# Nanobody design against a cyanobacterial anti-sigma factor antagonist

An arginine stood out among the leucines and valines of the mostly helical site on this target, an anti-sigma factor antagonist from Cyanophyceae. All structures and binding outcomes described here were computed, and none was measured.

Target sequence: MSTQILKIYQPATHLLSAADSDDLKGWVHASLQQGVHTLLLDLRNVLFMDSRGLALLLVAHKQAKKMGATLALCGVQEQVLMVLKLSNLHQLFPMYSSPEDYQTSVAS

Starting nanobody (VHH): QVQLVESGGGLVQAGGSLRLSCAASGITISDAFMGWYRQAPGKERELVAGIILGDAFTYYADSVKGRFTISRDNAKNTVYLQMNSLKPEDTAVYYCAALDFGGRISLYWGQGTQVTVSS

Here is the predicted structure of the unmutated complex.
Amino acid sequence: MSTQILKIYQPATHLLSAADSDDLKGWVHASLQQGVHTLLLDLRNVLFMDSRGLALLLVAHKQAKKMGATLALCGVQEQVLMVLKLSNLHQLFPMYSSPEDYQTSVAS
Amino acid sequence: QVQLVESGGGLVQAGGSLRLSCAASGITISDAFMGWYRQAPGKERELVAGIILGDAFTYYADSVKGRFTISRDNAKNTVYLQMNSLKPEDTAVYYCAALDFGGRISLYWGQGTQVTVSS
Repeated sequence: MSTQILKIYQPATHLLSAADSDDLKGWVHASLQQGVHTLLLDLRNVLFMDSRGLALLLVAHKQAKKMGATLALCGVQEQVLMVLKLSNLHQLFPMYSSPEDYQTSVAS
Repeated sequence: QVQLVESGGGLVQAGGSLRLSCAASGITISDAFMGWYRQAPGKERELVAGIILGDAFTYYADSVKGRFTISRDNAKNTVYLQMNSLKPEDTAVYYCAALDFGGRISLYWGQGTQVTVSS
């Protein structure tokens, strides 16, 4: 049984949108090819998300699930969290405050 | 004022088809995330299918992929859910929702339409 790898991606943008599509999808694809257990998306710089940003999260979730991995979020800011909770999509994504919080939660 | 009006629900035998419509006013569906959600008794409301403006993006829950198709008619400001090969487990109240990203982010729900699939 091989050790699973945690992969973390932190968009630099303040708005998660269509412009992030190639980079995010590329990171997801490459990470899944490496057999990761968890893809951790660190949204600490992301203040807002538009409809295409939401689409990206949904696509990434489906891709991870298809490969037996989990897409988790951390650093989720107020408006992004509001979008997820209002749409009842927050339940698709495990959420942590930070990458360190994720690592602490799984070490127990 | 934003309004979403669902139609097309009803009783259908397993294997049958229904087409749901969601007519929107006060919002341009090409500028929003539009979704069909469903809620069966005793279960949480779940996203079934979604569509966004401007391109070919669509999303389907695994349970309906290959059987349901979401589409839109921007001229009528209407989103459709074509439901084929219906199963008894598809029985639920189906809701149209619009998440408007213009200005302040707002979520709007329709009243719901019952879909009942008999075995």

Numbering is sequential along each chain and follows no antibody scheme. In the starting model, that arginine, target Arg52, formed a salt bridge with binder Asp55 in CDR2. Binder Phe33 in CDR1 rested against target Leu54 and Leu58, while Phe101 in CDR3 reached target Met49, Asp50, Ser51, Leu54 and Val83. Each variant was made from, and compared with, the best design up to that point, called the reference.

## 1. F33W/Y59T

F33W/Y59T lowered the binder's predicted affinity. In CDR1, Trp33 kept target Leu54 but exchanged Leu58 for Ser87 and Leu89. In CDR2, Tyr59 had lain against target Leu58 and Lys62, whereas Thr59 met Leu89. The pose shifted and binder Asp55 lost its salt bridge to target Arg52, which may have outweighed the new contacts. The starting design remained the reference.

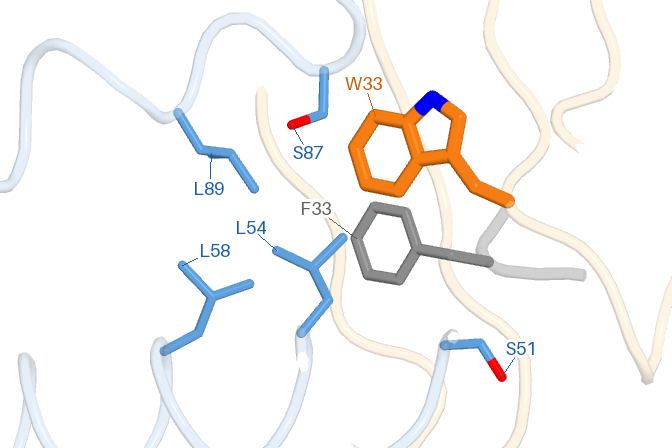
F33W with the old side chain in gray, the new one in orange, and target Ser51, Leu54, Leu58, Ser87 and Leu89 in blue. In every panel, a dashed line is a polar contact in that particular model; the text follows the consensus of the predictions, so the two can differ.

## 2. F33Q/I105V

All told, the F33Q/I105V variant was predicted to bind far more weakly. It could not be placed reliably on the target and was dropped. Binder Phe33 had covered target Leu54 and Leu58, and Ile105 in CDR3 had met target Met82 and Val83. A polar glutamine would plausibly suit those leucines poorly, although the two mutations were not separated.

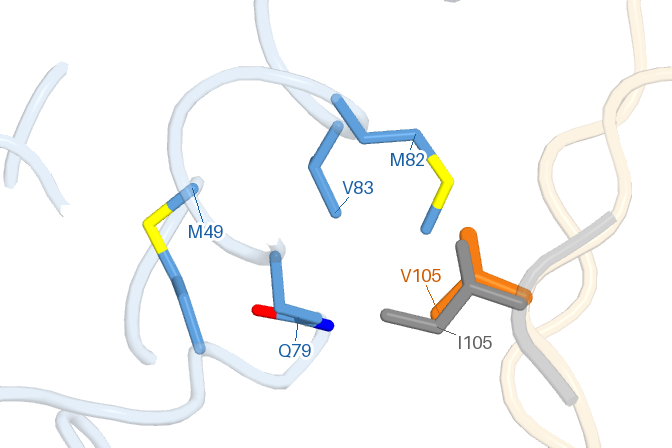
I105V beside target Met49, Gln79, Met82 and Val83.

## 3. D55E/F57V/I105V

Once D55E/F57V/I105V was in the sequence, computed affinity was higher. In CDR2, the longer Glu55 kept the salt bridge to target Arg52 and added packing against Arg52 and Ala55. Val57 retained the phenylalanine's partners, target Ala55 and Val59, and gained Leu58. Val105 met target Met82 and Val83 as isoleucine had.

The pose shifted, taking binder Phe33 off target Leu58 and onto Ser87 and Leu89. More reach at binder position 55 and less bulk at 57 may have seated CDR2 better. All three mutations were carried forward as the new reference.

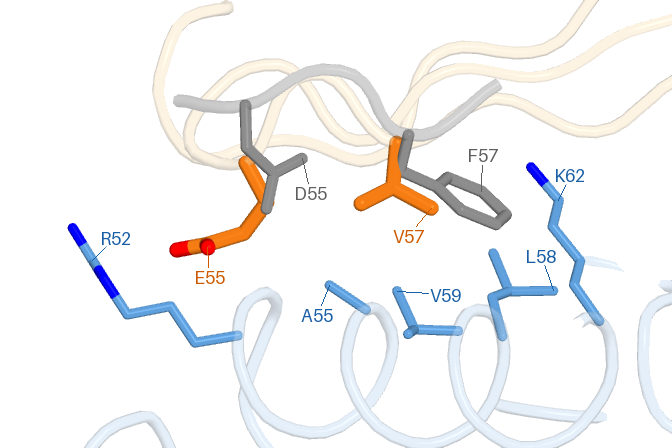
F57V and D55E near target Arg52, Ala55, Leu58 and Val59, with the old binder laid onto the new pose.

## 4. L99Y/F101Y

With L99Y/F101Y, the modelled binder appeared to hold the target much less tightly. In the reference's CDR3, Leu99 sat against target Val83, Leu86 and Ser87, and Phe101 against Asp50, Ser51 and Val83. No dependable pose emerged for the variant. The tyrosines may have added too much bulk, or hydroxyl groups that were costly to bury.

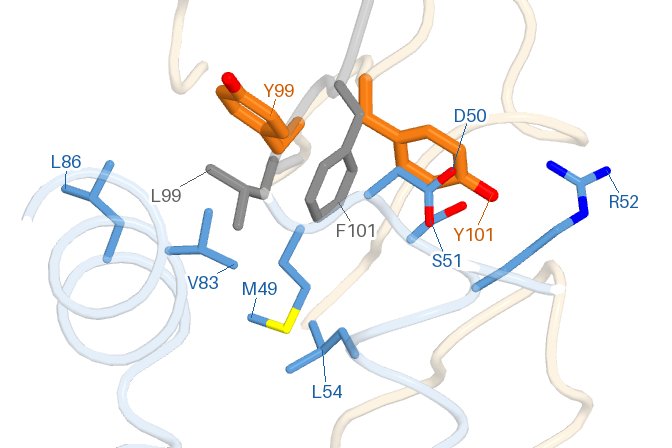
F101Y and L99Y near target Asp50, Ser51, Val83 and Leu86, with the variant laid onto the earlier design's pose.

## 5. D31S/F101N

Predicted affinity after D31S/F101N was sharply reduced. Binder Asp31 in CDR1 had only grazed target Ser51, whereas Phe101 had packed against Asp50, Ser51 and Val83. Replacing that ring with a small polar amide seemed the likelier cause, but the variant's placement was too uncertain to show new contacts.

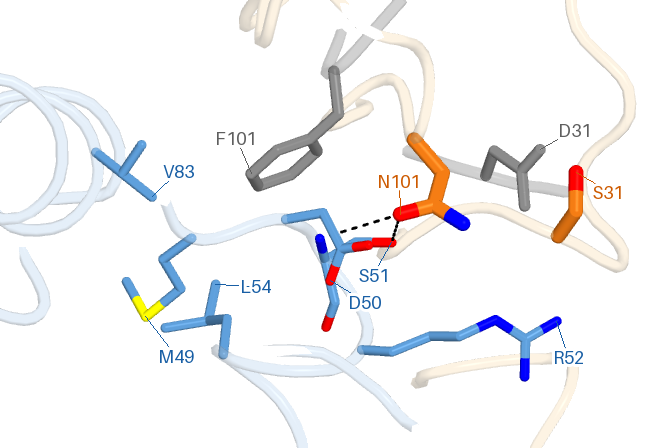
F101N and D31S beside target Asp50, Ser51, Arg52 and Val83.

## 6. T58D/Y59N

With T58D/Y59N in place, modelled binding was weaker than for the reference. In CDR2, Asp58 preserved the backbone hydrogen bond to target Lys62 and added a salt bridge to it. Asn59 touched target Leu58 but gave up the tyrosine's packing against Leu89 and Leu92. The new charge pair apparently did not compensate for the other changes, which included uncovering those two leucines.

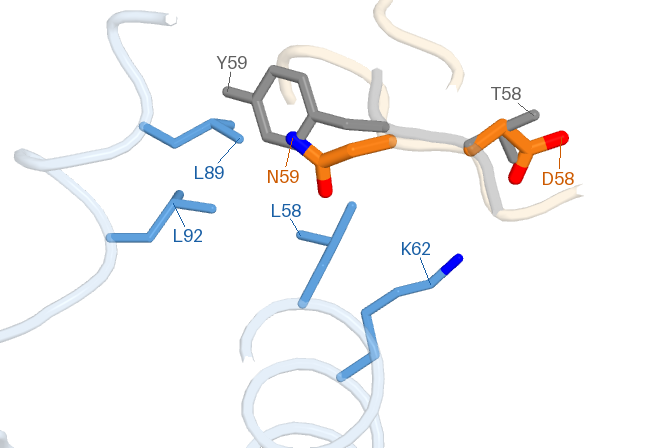
Y59N and T58D with target Leu58, Lys62, Leu89 and Leu92.

## 7. E55Q/T58E

E55Q/T58E left the binder's predicted affinity about where it was. Gln55 still lay against target Arg52 and Ala55, though without the salt bridge, and Glu58 kept the backbone hydrogen bond to target Lys62. This suggested that packing at binder position 55 could serve without the charge, unless the two mutations offset each other. Neither was kept.

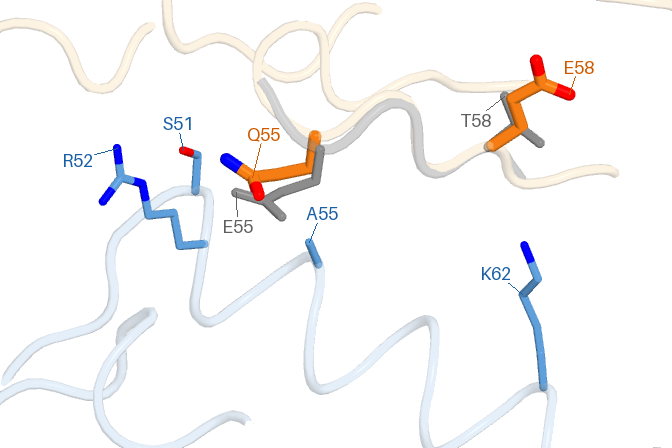
E55Q and T58E with target Ser51, Arg52, Ala55 and Lys62.

## 8. T58F/F101Y

Overall, the T58F/F101Y variant was expected to bind far more weakly. It yielded no trustworthy pose. Binder Thr58 had bonded to target Lys62 through its backbone, which phenylalanine could in principle also do. Suspicion therefore fell on the hydroxyl added to Phe101 near target Asp50, Ser51 and Val83, as in variant 4, although F101Y was never tested alone.

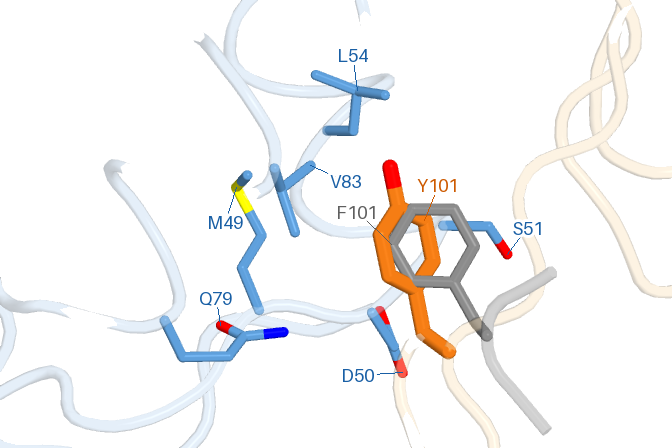
F101Y among target Met49, Asp50, Ser51, Leu54, Gln79 and Val83.

## 9. D31H/I52V/Y59R

Once D31H/I52V/Y59R was introduced, computed affinity was essentially unchanged. His31 only brushed target Ser51, like the aspartate before it. In CDR2, Val52 kept target Ser51, Leu54 and Ala55 but lost the isoleucine's contact with Leu58. Arg59 maintained packing against target Leu89 and Leu92, presumably through its long aliphatic stem. Binder Ser30 gained backbone hydrogen bonds to target Ser51, with no evident net benefit, and the reference stood.

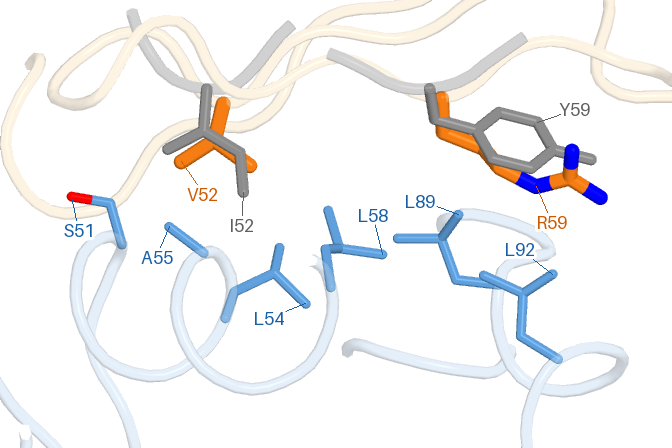
I52V and Y59R with target Ser51, Leu54, Ala55, Leu58, Leu89 and Leu92.

## 10. I52T/L99V

With I52T/L99V, the binder was predicted to grip the target far less tightly. Ile52 had spanned target Ser51, Leu54, Ala55 and Leu58, but Thr52 reached only Ala55. The shorter Val99 kept target Leu86 and Ser87 and lost Val83. Binder Glu55 also lost both its packing and its salt bridge with target Arg52. Thinning the hydrophobic contact of two loops together probably loosened the interface.

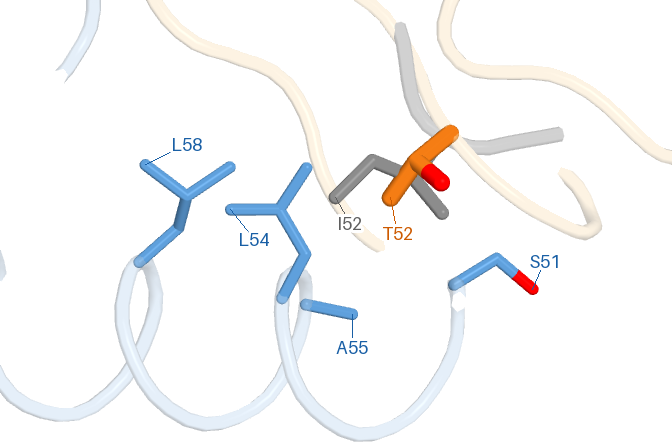
I52T beside target Ser51, Leu54, Ala55 and Leu58.

## 11. I52V/G54A

Modelled affinity after I52V/G54A was greatly improved. Binder Gly54 in CDR2 had made no lasting contact, whereas the methyl group of Ala54 rested against target Arg52. Val52 again held target Ser51, Leu54 and Ala55 while releasing Leu58, and framework Tyr37 gained packing against target Ser87.

Alanine may have both filled space and stiffened the loop. I52V had also appeared in the neutral variant 9, which pointed toward G54A without isolating it. Both mutations were carried into the new reference.

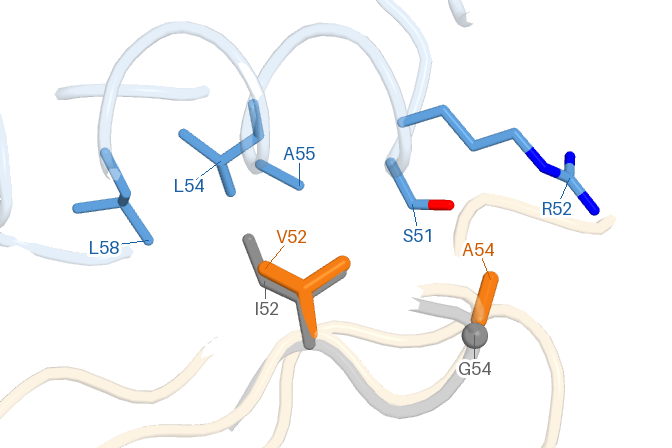
I52V and G54A with target Ser51, Arg52, Leu54, Ala55 and Leu58.

## 12. T28S/S106K/L107S

With T28S/S106K/L107S in place, predicted binding was about the same as for the reference. Binder positions 28 in CDR1 and 106 in CDR3 had no consistent target contact before or after. Leu107 had leaned on target Leu86, which Ser107 scarcely reached, so that contact seemed dispensable. The mutations were not adopted.

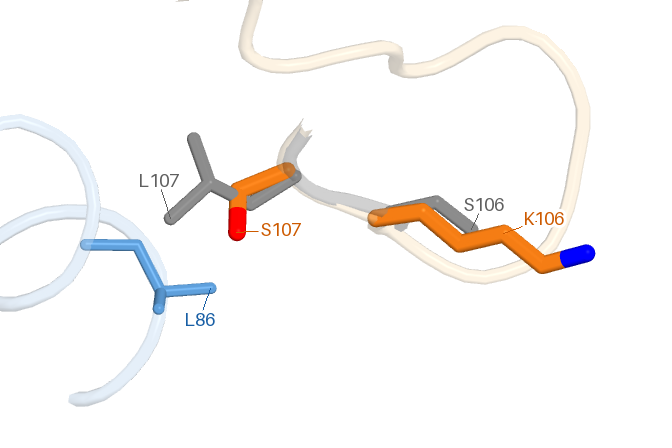
L107S and S106K with target Leu86.

## 13. D31L/F33H/F101P

D31L/F33H/F101P cut the binder's computed affinity steeply. In the reference, Asp31 hydrogen-bonded to target Ser51, Phe33 covered Leu54, Ser87 and Leu89, and Phe101 met Asp50, Ser51 and Val83. The variant had no credible pose. Leucine cannot make that side-chain bond, histidine is more polar than phenylalanine, and proline constrains the backbone, so any of the three could have contributed.

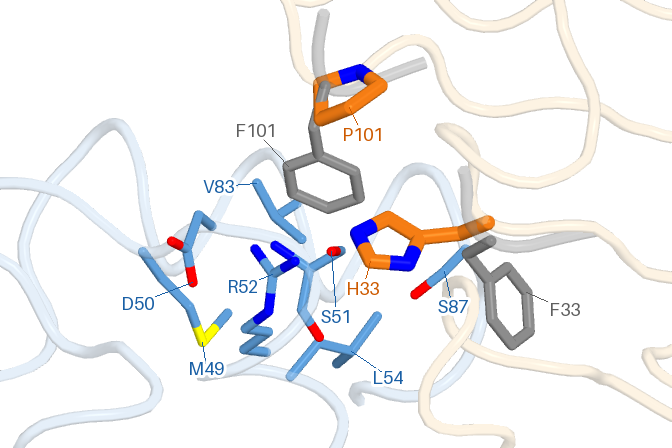
F33H and F101P near target Asp50, Ser51, Leu54, Val83 and Ser87, with the variant laid onto the earlier design's pose.

## 14. V52T/Y59I/V105D

On balance, the V52T/Y59I/V105D variant was predicted to bind much more weakly. Thr52 lost target Ser51 and Leu54 and kept only Ala55, as in variant 10. Since threonine is close to valine in size, polarity was the likely difficulty. Ile59 retained target Leu92 but traded Leu89 for Lys62. Asp105 let go of target Met82 and Val83, consistent with a charge avoiding a nonpolar patch.

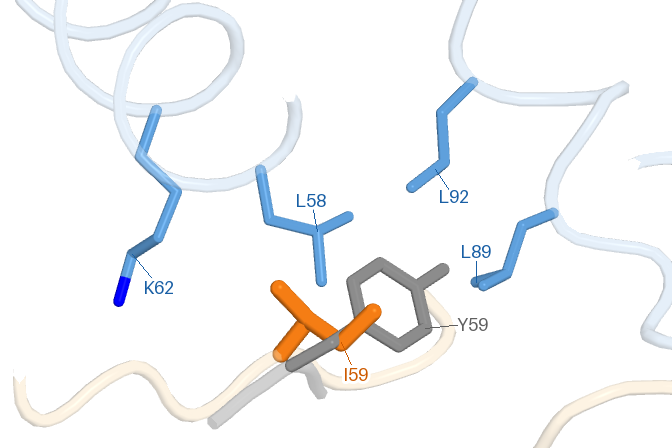
Y59I beside target Leu58, Lys62, Leu89 and Leu92.

## 15. F33Y/A54P/L99W

Once F33Y/A54P/L99W was in the sequence, expected affinity was far lower. Binder Phe33 had contacted target Leu54, Ser87 and Leu89, Ala54 had touched target Arg52, and Leu99 had met target Val83 and Leu86. Larger side chains may have crowded the interface, or proline may have distorted CDR2. Without a reliable pose, these explanations could not be told apart.

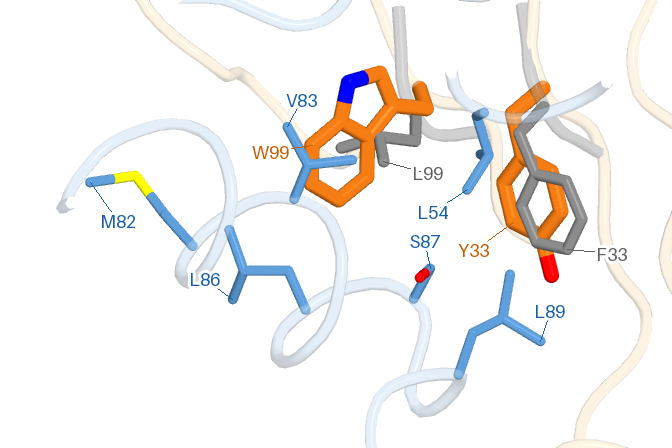
F33Y and L99W with target Leu54, Val83, Leu86, Ser87 and Leu89.

## 16. A54I/T58E/F101D

With A54I/T58E/F101D, the modelled binder appeared to bind far less tightly. Asp101 formed hydrogen bonds to target Ser51, but lost the ring's contact with Val83 and brought a negative charge close to target Asp50, a likely source of repulsion. Ile54 only skimmed target Arg52, where alanine had packed, while Glu58 kept the backbone bond to target Lys62. The pose shifted, and binder Phe33 left target Ser87 and Leu89.

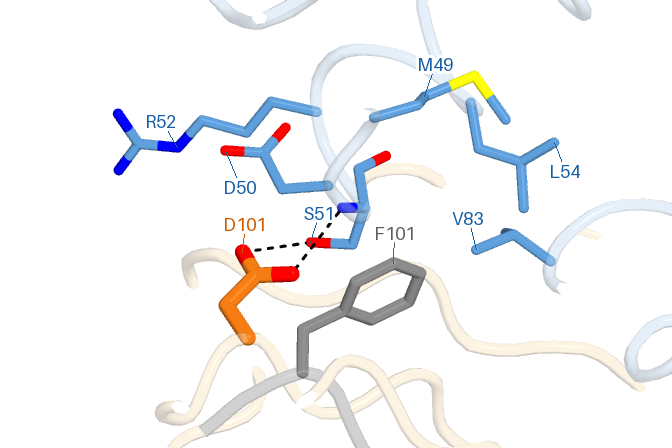
F101D among target Met49, Asp50, Ser51, Arg52, Leu54 and Val83.

## 17. T28S/L107S

Predicted affinity after T28S/L107S was roughly unchanged. Binder position 28 still had no steady partner, and Ser107 again made only glancing contact with target Leu86. The hydrogen bond from binder Asp31 to target Ser51 disappeared at no apparent cost. Comparison with variant 12 suggested that S106K had mattered little there. The reference was retained.

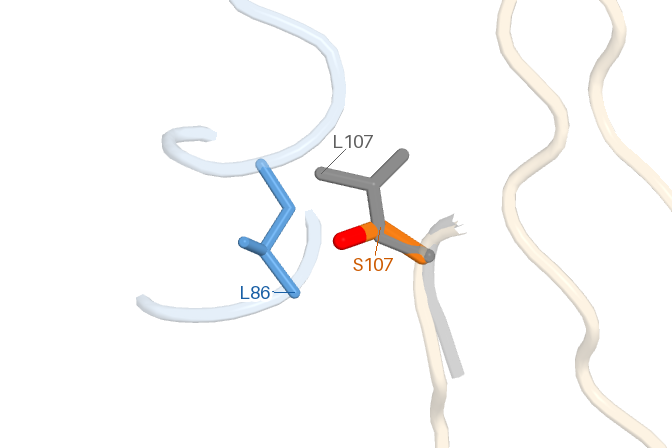
L107S beside target Leu86.

## 18. D31P/V57W

With D31P/V57W in place, computed binding was far weaker than for the reference. Pro31 lost the aspartate's hydrogen bond to target Ser51. Trp57 kept target Leu58 and Val59, exchanged Ala55 for Lys62, and hydrogen-bonded to the Leu58 backbone. Elsewhere, binder Phe33, Leu47 and Val52 lost target Leu54, Leu89 and Ser51 respectively, and binder Lys65 approached the like-charged target Lys65. The bulky indole may have made its contacts at the expense of the wider fit, though proline could share the blame.

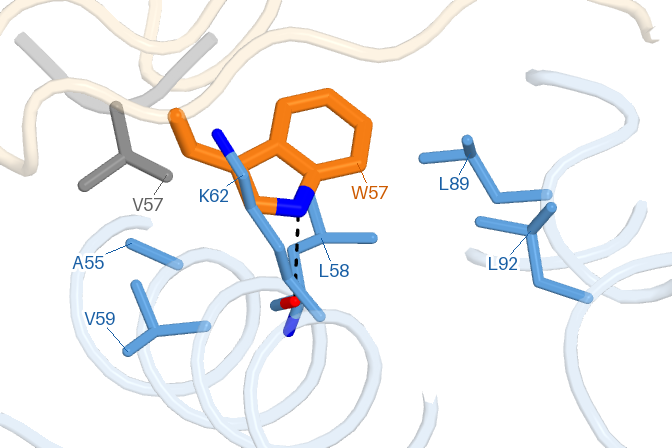
V57W with target Ala55, Leu58, Val59, Lys62, Leu89 and Leu92.

## The resulting design

The best design was variant 11, which carried I52V/G54A/D55E/F57V/I105V relative to the start and was predicted to bind far more strongly than the starting nanobody.

Final sequence: QVQLVESGGGLVQAGGSLRLSCAASGITISDAFMGWYRQAPGKERELVAGIVLAEAVTYYADSVKGRFTISRDNAKNTVYLQMNSLKPEDTAVYYCAALDFGGRVSLYWGQGTQVTVSS

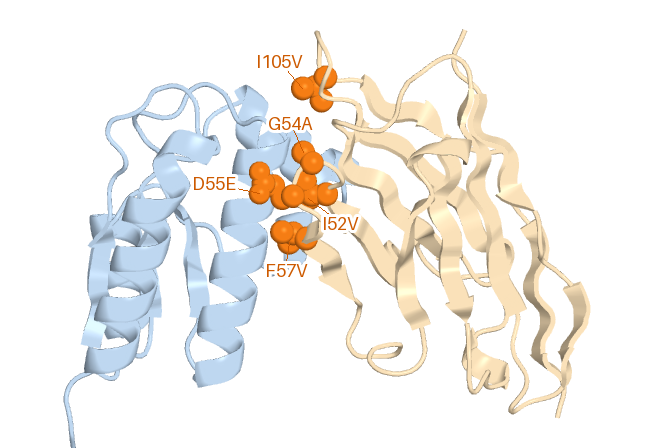
The whole final complex, with the target in pale blue, the binder in pale orange, and side chains that differ from the start as orange spheres.

## What this target wants from a binder

The predictions favored a compact CDR2 along the target helix running from Ser51 to Lys62. That meant a nonpolar valine or isoleucine at binder position 52, alanine at 54 against target Arg52, and valine at 57. Glutamate or glutamine served at 55, and tyrosine or arginine at 59 reached target Leu89 and Leu92. Beyond CDR2, they favored phenylalanine at binder positions 33 and 101, leucine at 99, and a small hydrophobic residue at 105 against target Met82 and Val83. Binder positions 28, 106 and 107 tolerated the changes tried.

Every variant that replaced binder Phe33, Leu99 or Phe101 was predicted to bind more weakly, though each carried other mutations too. The predictions also disfavored designs with threonine at 52, tryptophan at 57, or aspartate at 101 or 105. Where nonpolar packing was lost, an added salt bridge or hydrogen bond was not enough to improve predicted binding.